The surface this binder covers, on a STAS/SEC14 domain-containing protein from Sphingomonadales, is mostly helical, with aromatic and aliphatic side chains bordered by polar ones.

Target sequence: MFTFIEDLPADVLGVEASGPITHEDYQKLIPRVDAMLGKGPIKALYIFNEGVTEFSPQAFWDDQVFTVRHWRDFSHLAIVSDVGWARLATRMFAPLFPAKLKLFRMDQLADAKAWIASAS

Starting minibinder, 80 residues: EEEEEEEEEEEEEEFERELRKLSDKEAFIVFNAAFSAFFLALEIYFKNPSKKSGKILKKMFRKFVDAARKVLKIIKKLLQ

Co-folded model of the target and the binder:
């Protein structure tokens, strides 16, 4: 499930992922990204907590389509997580994305918000 | 060239070591990420074929294969 973080600057997309990730989650994410693209490159804050358990088969494909469509559309990505799979995934994607990727621990959430808000 | 290849092999060995530390559920999540990374690298290569984009594609394919092998071992265990 994606929960959107609303108390961020207008040019920052904030998402917290927990539990199973589904097609409905991507149906909510895509319109938000589309709306923000009209204003320029997107800054994003993604939180992956320990509760993320799986992607449904359709969410798996939604993720592939989203990634290929939007990989150039982000200027900065702040990833907040204490889990090992998130660190491994971030290291794997870093050379592919033009965006600046930065990883934070959960106890550094305030630092992540400050970094993404001031990023240019 | 030989130094660059050695660094790439060390990177892949580290990736394999990190894969072995993952739980079964985490392995499926990383497989999803590796699949995404491979297909993105393929898209980049087809749009702009070069030595650099080809090297990145090769790296991502190897990571995808490593992640896929771990997932296949989990599935094989479940089918027994």
């Amino acid at each position: 499930m994606f929960t959107f973080i609303e108390d961020l600057p207008a040019d920052v997309l904030g998402v917290e992922a927990s539990g199973p990730i589904t097609h409905e989650d991507y149906q909510k994410l895509i319109p938000r990204v589309d709306a923000m693209l009209g204003k320029g490159p997107i800054k994003a804050l993604y939180i992956f907590n320990e509760g993320v358990t799986e992607f449904s088969p359709q969410a798996f494909w939604d993720d592939q389509v989203f990634t290929v469509r939007h990989w150039r559309d982000f200027s900065h990505l702040a990833i907040v997580s204490d889990v090992g799979w998130a660190r491994l995934a971030t290291r794997m994607f870093a050379p592919l994305f033009p965006a600046k990727l930065k990883l934070f621990r959960m106890d550094q959430l305030a630092d992540a918000k400050a970094w993404i808000a001031s990023a240019s | 060239e030989e130094e660059e290849e050695e660094e790439e092999e060390e990177e892949e060995e580290e990736f394999e070591r990190e894969l072995r530390k993952l739980s079964d559920k985490e392995a499926f999540i990383v497989f999803n990420a590796a699949f995404s990374a491979f297909f993105l690298a393929l898209e980049i290569y087809f749009k702009n074929p070069s030595k650099k984009s080809g090297k990145i594609l090769k790296k991502m394919f190897r990571k995808f294969v490593d992640a896929a092998r771990k997932v296949l071992k989990i599935i094989k265990k479940l089918l027994q």

The binder's second helix makes most of the contacts, running from target Trp85 past Met92, Phe93 and Gln64 to Trp71. Helix 1 meets target Leu88, Arg91 and Met92, while helix 3 meets Met92 and Leu96. Each candidate is made from the incumbent, the best design so far. Structures and binding effects alike are computed, not measured, and may be mistaken.

V30P is likely, relative to the starting design, to be highly detrimental to binding. Binder Val30 rests against target Trp85 and Leu88; with proline there, the binder cannot be placed reliably. Proline lacks the backbone amide hydrogen a helix needs, so it probably distorts helix 2.

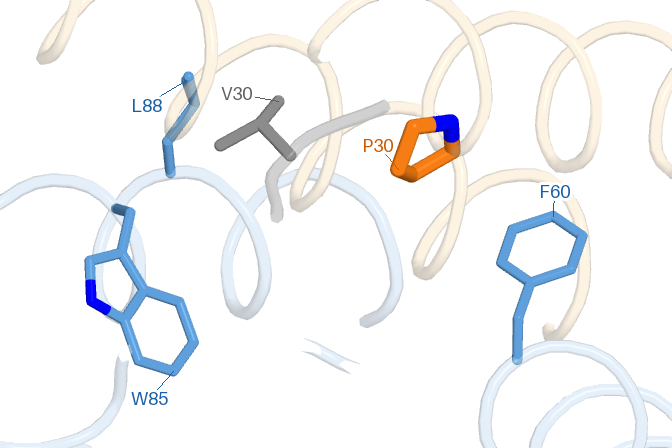
V30P is overlaid on the earlier pose near target Phe60, Trp85 and Leu88, with the old side chain gray, the new one orange and target residues blue. The close-ups each come from a single predicted structure, whose polar contacts are dashed; only those that persist from model to model count as bonds in the text.

Due to E16K+E26Q, the predicted interaction is undermined. Binder position 16 makes no lasting target contact in either form, and position 26 still lies against target Trp85. The contacts do not explain the loss, though both edits remove a negative charge.

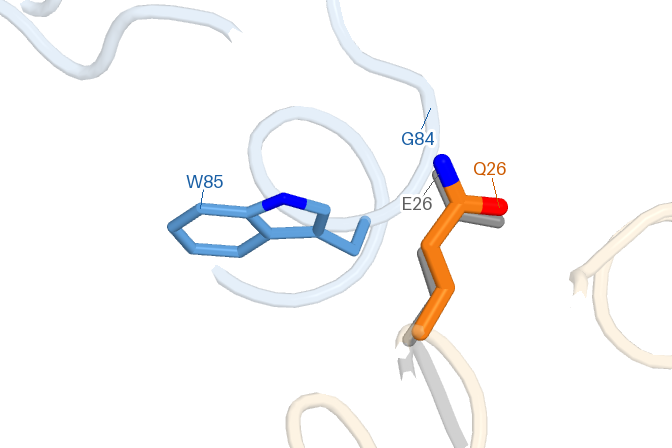
E26Q is shown beside target Gly84 and Trp85.

For K47E, predicted binding is higher, and this candidate becomes the incumbent. Binder Lys47, on helix 2, has no steady partner, whereas glutamate forms a salt bridge with target Arg72, plausibly turning repulsion into attraction. Binder Ile29 also picks up target Thr53 and Glu54.

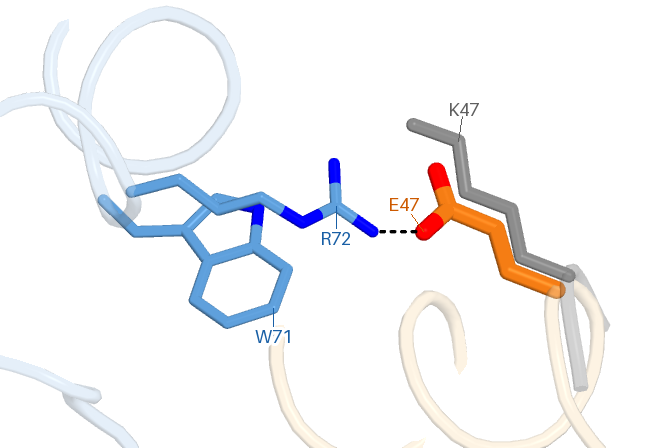
K47E is shown with target Trp71 and Arg72.

The F15Y+I29F variant shows poorer predicted binding. Binder Tyr15 keeps target Leu88 and Met92, but Phe29 gives up Thr53 and Phe55, retaining Glu54 and Trp85. Binder Lys25 gains a hydrogen bond to the target's Thr53 backbone, while binder Lys63 leaves Met92. A rigid ring may fit poorly at position 29, although either edit could be responsible.

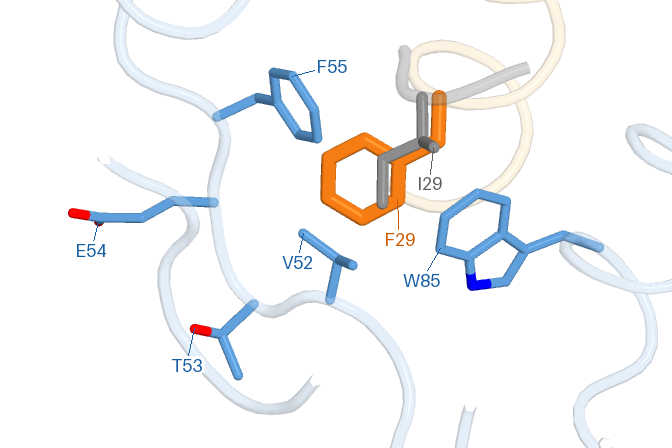
I29F is shown with target Val52, Thr53, Glu54, Phe55 and Trp85.

E14N+I44V appears detrimental to computed binding. Binder Glu14 has no steady target contact in the incumbent, nor does its replacement. Valine, one carbon smaller than binder Ile44, keeps target Trp71 but loses Leu96, and binder Phe35 leaves target Phe60. Thinner hydrophobic packing is a plausible cause.

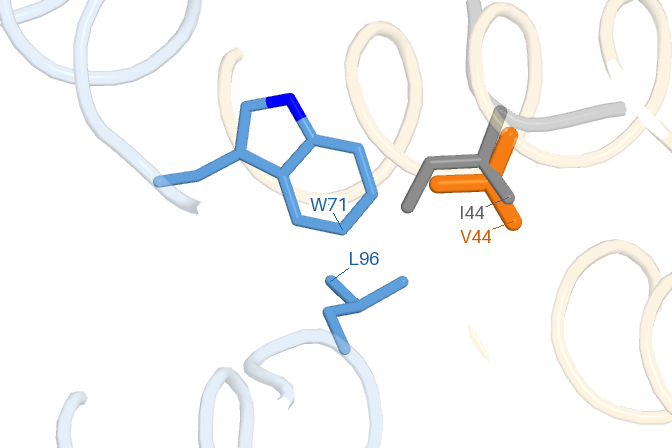
I44V is shown with target Trp71 and Leu96.

I29L+F39H is predicted to benefit binding relative to the incumbent, and both edits are carried forward. Binder Leu29 holds target Thr53 and Trp85 but releases Glu54 and Phe55. Where binder Phe39 has no steady partner, histidine hydrogen-bonds to target Gln64, and binder Leu40 and Glu43 settle against target Val68. A polar ring may suit this edge, but neither edit is tested alone.

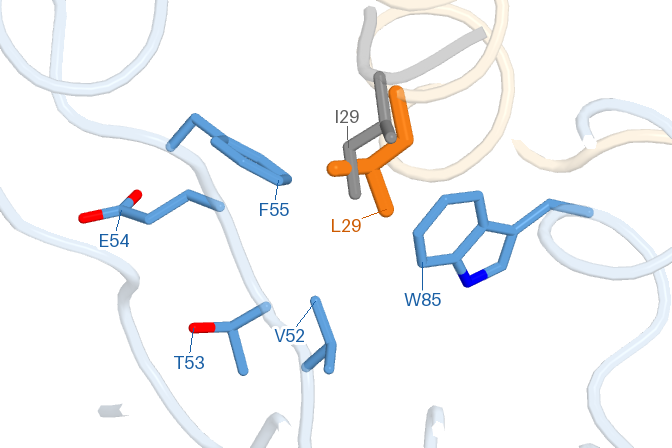
I29L is shown with target Val52, Thr53, Glu54, Phe55 and Trp85.

Due to F15K+A41R, the modelled interaction is severely undermined. In the incumbent, binder Phe15 covers target Leu88 and Met92, and binder Ala41 grazes target Leu96. The candidate yields no trustworthy arrangement, perhaps because both edits bring long, charged side chains to a greasy surface.

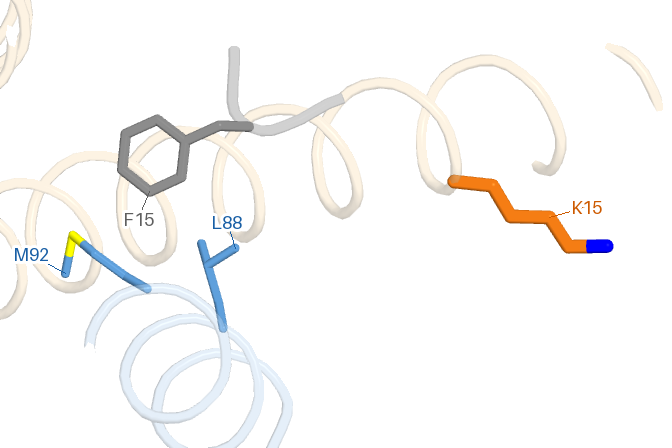
F15K is overlaid on the earlier pose beside target Leu88 and Met92.

For S36G+H39L, predicted binding is about steady, and the incumbent stays. Binder Ser36 and His39 both hydrogen-bond to target Gln64, which their replacements only brush. New packing elsewhere, including binder Ala33 on target Ala89 and binder Ile44 on target Leu96, may compensate. Alternatively, these hydrogen bonds may be worth little more than the bonds to water they replace.

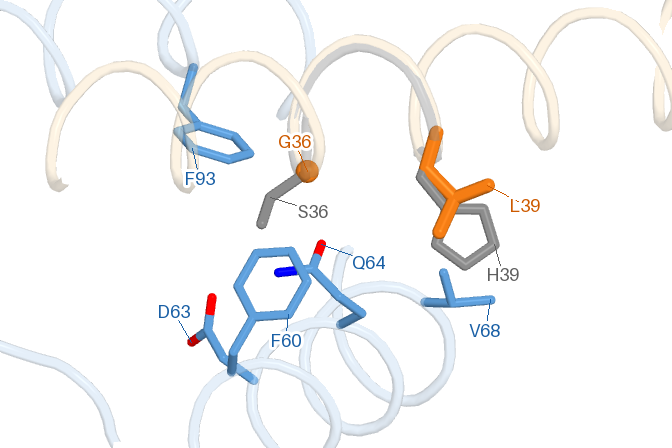
S36G+H39L is shown with target Phe60, Asp63, Gln64, Val68 and Phe93.

The A33W variant shows poorer computed binding. Binder Ala33 scarcely reaches the target, whereas tryptophan meets target Phe48, Trp85, Ala89 and Phe93. However, binder Val30, Ala34 and Ser36 lose target Leu88, Met92 and Phe93, respectively. The bulky ring seems to make its contacts at its neighbors' expense, despite gains on helix 1.

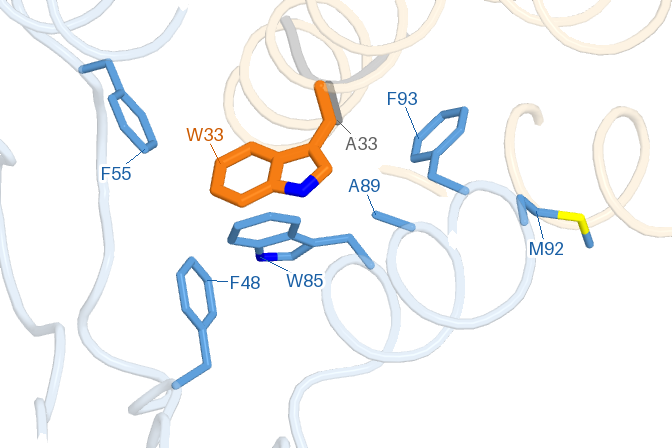
A33W is shown with target Phe48, Phe55, Trp85, Ala89, Met92 and Phe93.

V30F+M60Y appears beneficial to predicted binding and gives the new incumbent. Binder position 30 moves from target Trp85 and Leu88 to Leu88, Ala89 and Met92. On helix 3, Tyr60 preserves methionine's packing against target Met92 and Leu96 and adds a hydrogen bond to the Met92 backbone. Binder Glu26 also gains hydrogen bonds to the backbone of target Gly84 and Trp85. Both rings plausibly suit this hydrophobic stretch, though their contributions cannot be separated.

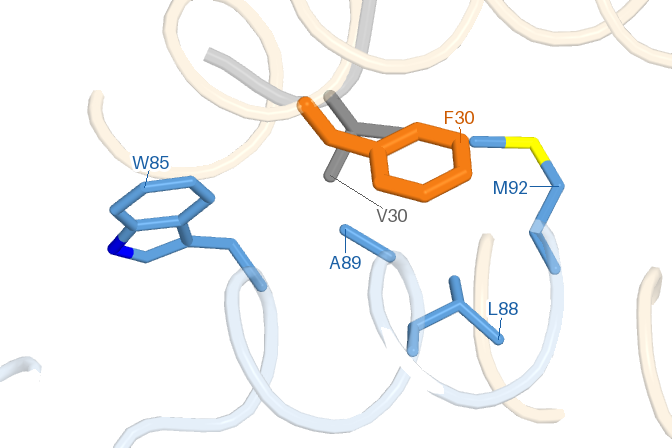
V30F is shown with target Trp85, Leu88, Ala89 and Met92.

F15I is expected to be detrimental to binding relative to the incumbent. Isoleucine keeps binder Phe15's contact with target Leu88 and adds Arg91, which also pairs with binder Glu11. Yet binder Leu22 loses target Gly84, and binder Glu26 loses both backbone bonds, suggesting that the branched side chain changes how the binder sits.

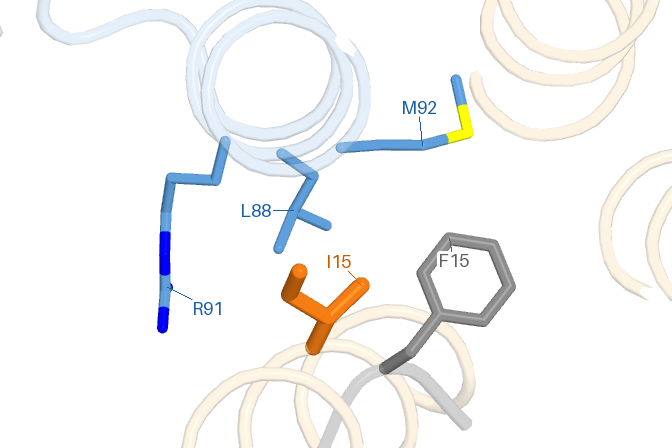
F15I is shown with target Leu88, Arg91 and Met92.

Due to L22Y+F30I, the computed interaction is weakened. In the binder's loop, Tyr22 keeps target Gly84 and Trp85, adding Leu88 and a hydrogen bond to the Gly84 backbone. Binder Ile30 trades target Ala89 and Met92 for Trp85, and binder Glu26 again loses its backbone bonds. These losses apparently outweigh the gains.

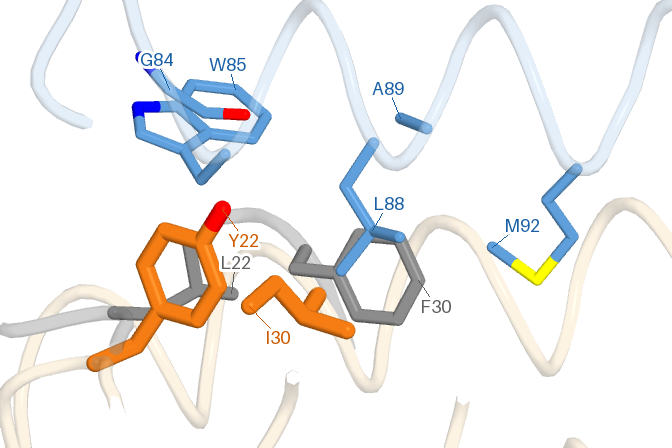
L22Y+F30I is shown with target Gly84, Trp85, Leu88, Ala89 and Met92.

For H39S+E47Y, predicted binding is much lower. Binder Ser39 lacks histidine's hydrogen bond to target Gln64 and its contact with Val68. Binder Tyr47 lies against target Trp71 and Arg72, replacing the salt bridge with a hydrogen bond, and binder Glu26's backbone bonds disappear. Since losing His39 is tolerated in S36G+H39L, the missing charge is the likelier cause, though serine may contribute.

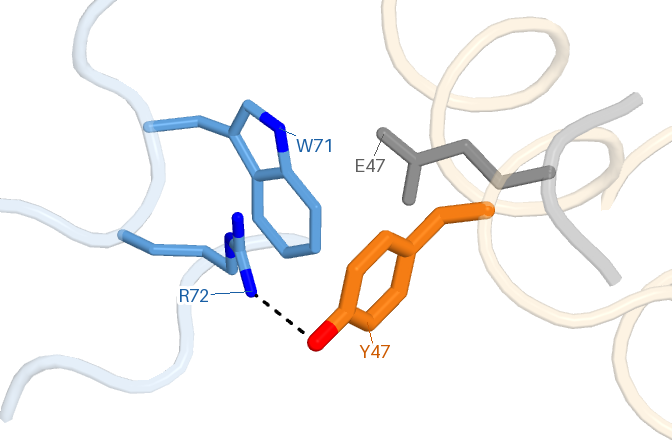
E47Y is shown with target Trp71 and Arg72.

The E26Y variant shows far poorer predicted binding. Binder Glu26 hydrogen-bonds to the backbone of target Gly84 and Trp85, at the start of a helix, where a negative charge is generally favorable. With tyrosine, no dependable complex emerges; a large neutral ring probably cannot fill that role.

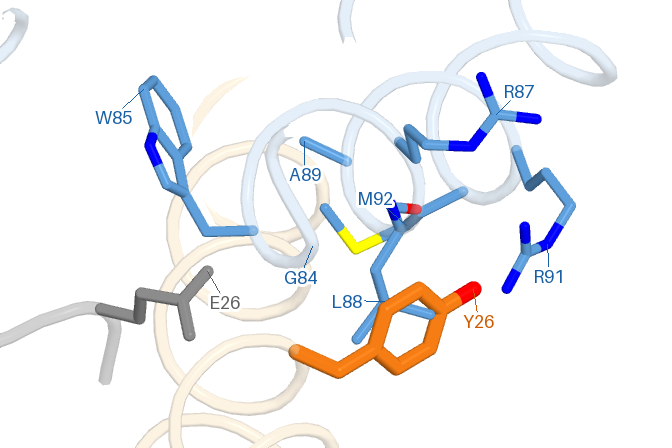
E26Y is overlaid on the earlier pose near target Gly84, Trp85, Arg87 and Leu88.

F35T appears largely inconsequential for predicted binding, so the incumbent stands. Binder Phe35 contacts target Phe60 and Gln64, while threonine retains only Phe60. The ring seems to add little here.

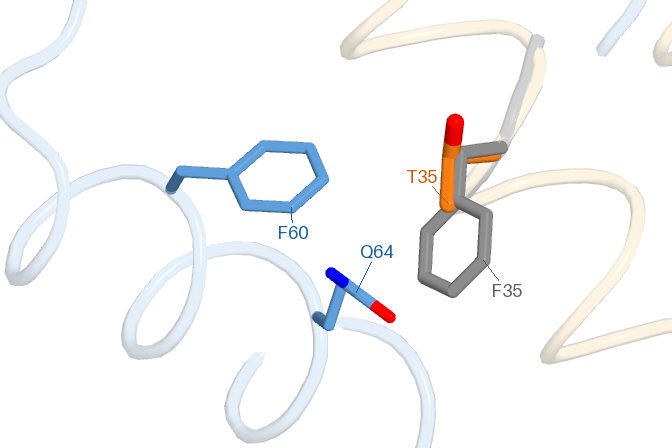
F35T is shown with target Phe60 and Gln64.

A41I is predicted to be detrimental to binding relative to the incumbent. Isoleucine presses on target Leu96, which alanine only skims, but binder Phe30, Ala34 and Ala37 all lose target Met92. Despite new contacts with target Phe93, the added bulk probably shifts helix 2 unfavorably.

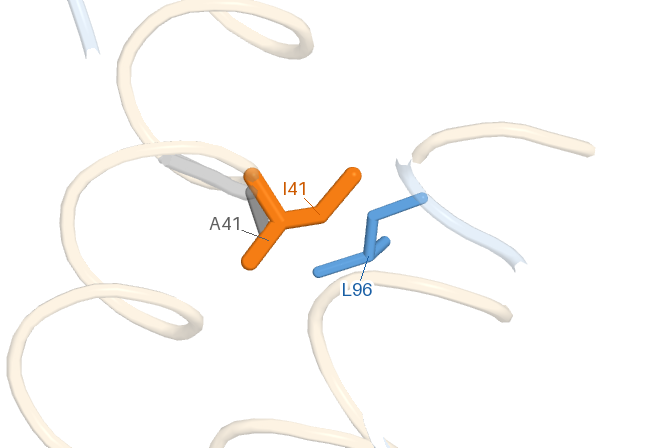
A41I is shown beside target Leu96.

The best design overall carries I29L+V30F+F39H+K47E+M60Y. Its interface is confidently modelled, and its predicted binding is far better than the starting design's.

Final sequence: EEEEEEEEEEEEEEFERELRKLSDKEAFLFFNAAFSAFHLALEIYFENPSKKSGKILKKYFRKFVDAARKVLKIIKKLLQ

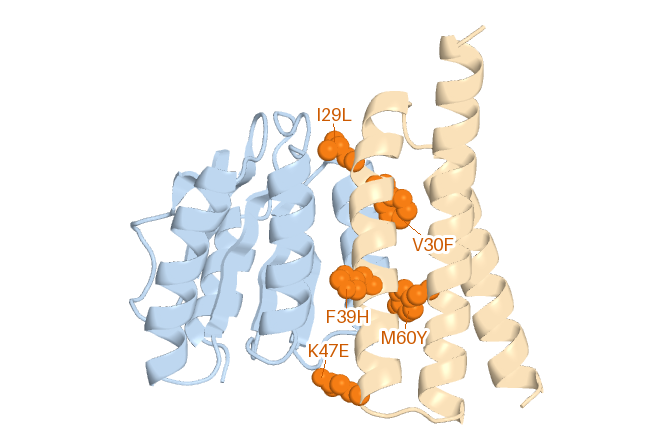
The final complex has the target in pale blue and the binder in pale orange, with side chains that differ from the start as orange spheres.

The predictions favor a binder that lays a helix closely along the target's hydrophobic surface, with an acidic residue toward each end: Glu26 for the backbone of target Gly84 and Trp85, and Glu47 for target Arg72. They favor aromatic residues at binder positions 15, 30 and 60, covering target Leu88, Met92 and Leu96. The best design also places Leu29 against target Trp85, and Leu40 and Ile44 against target Trp71, although support for positions 29, 30, 44 and 60 rests on paired edits, and Leu40 is untested.

Binder positions 33 and 41 do best as alanine among the residues tried, while 35, 36 and 39, facing target Gln64, tolerate some change. The predictions argue against proline within helix 2, positive charge on the hydrophobic face, loss of either anchoring glutamate, and bulk that gains contacts by displacing its neighbors.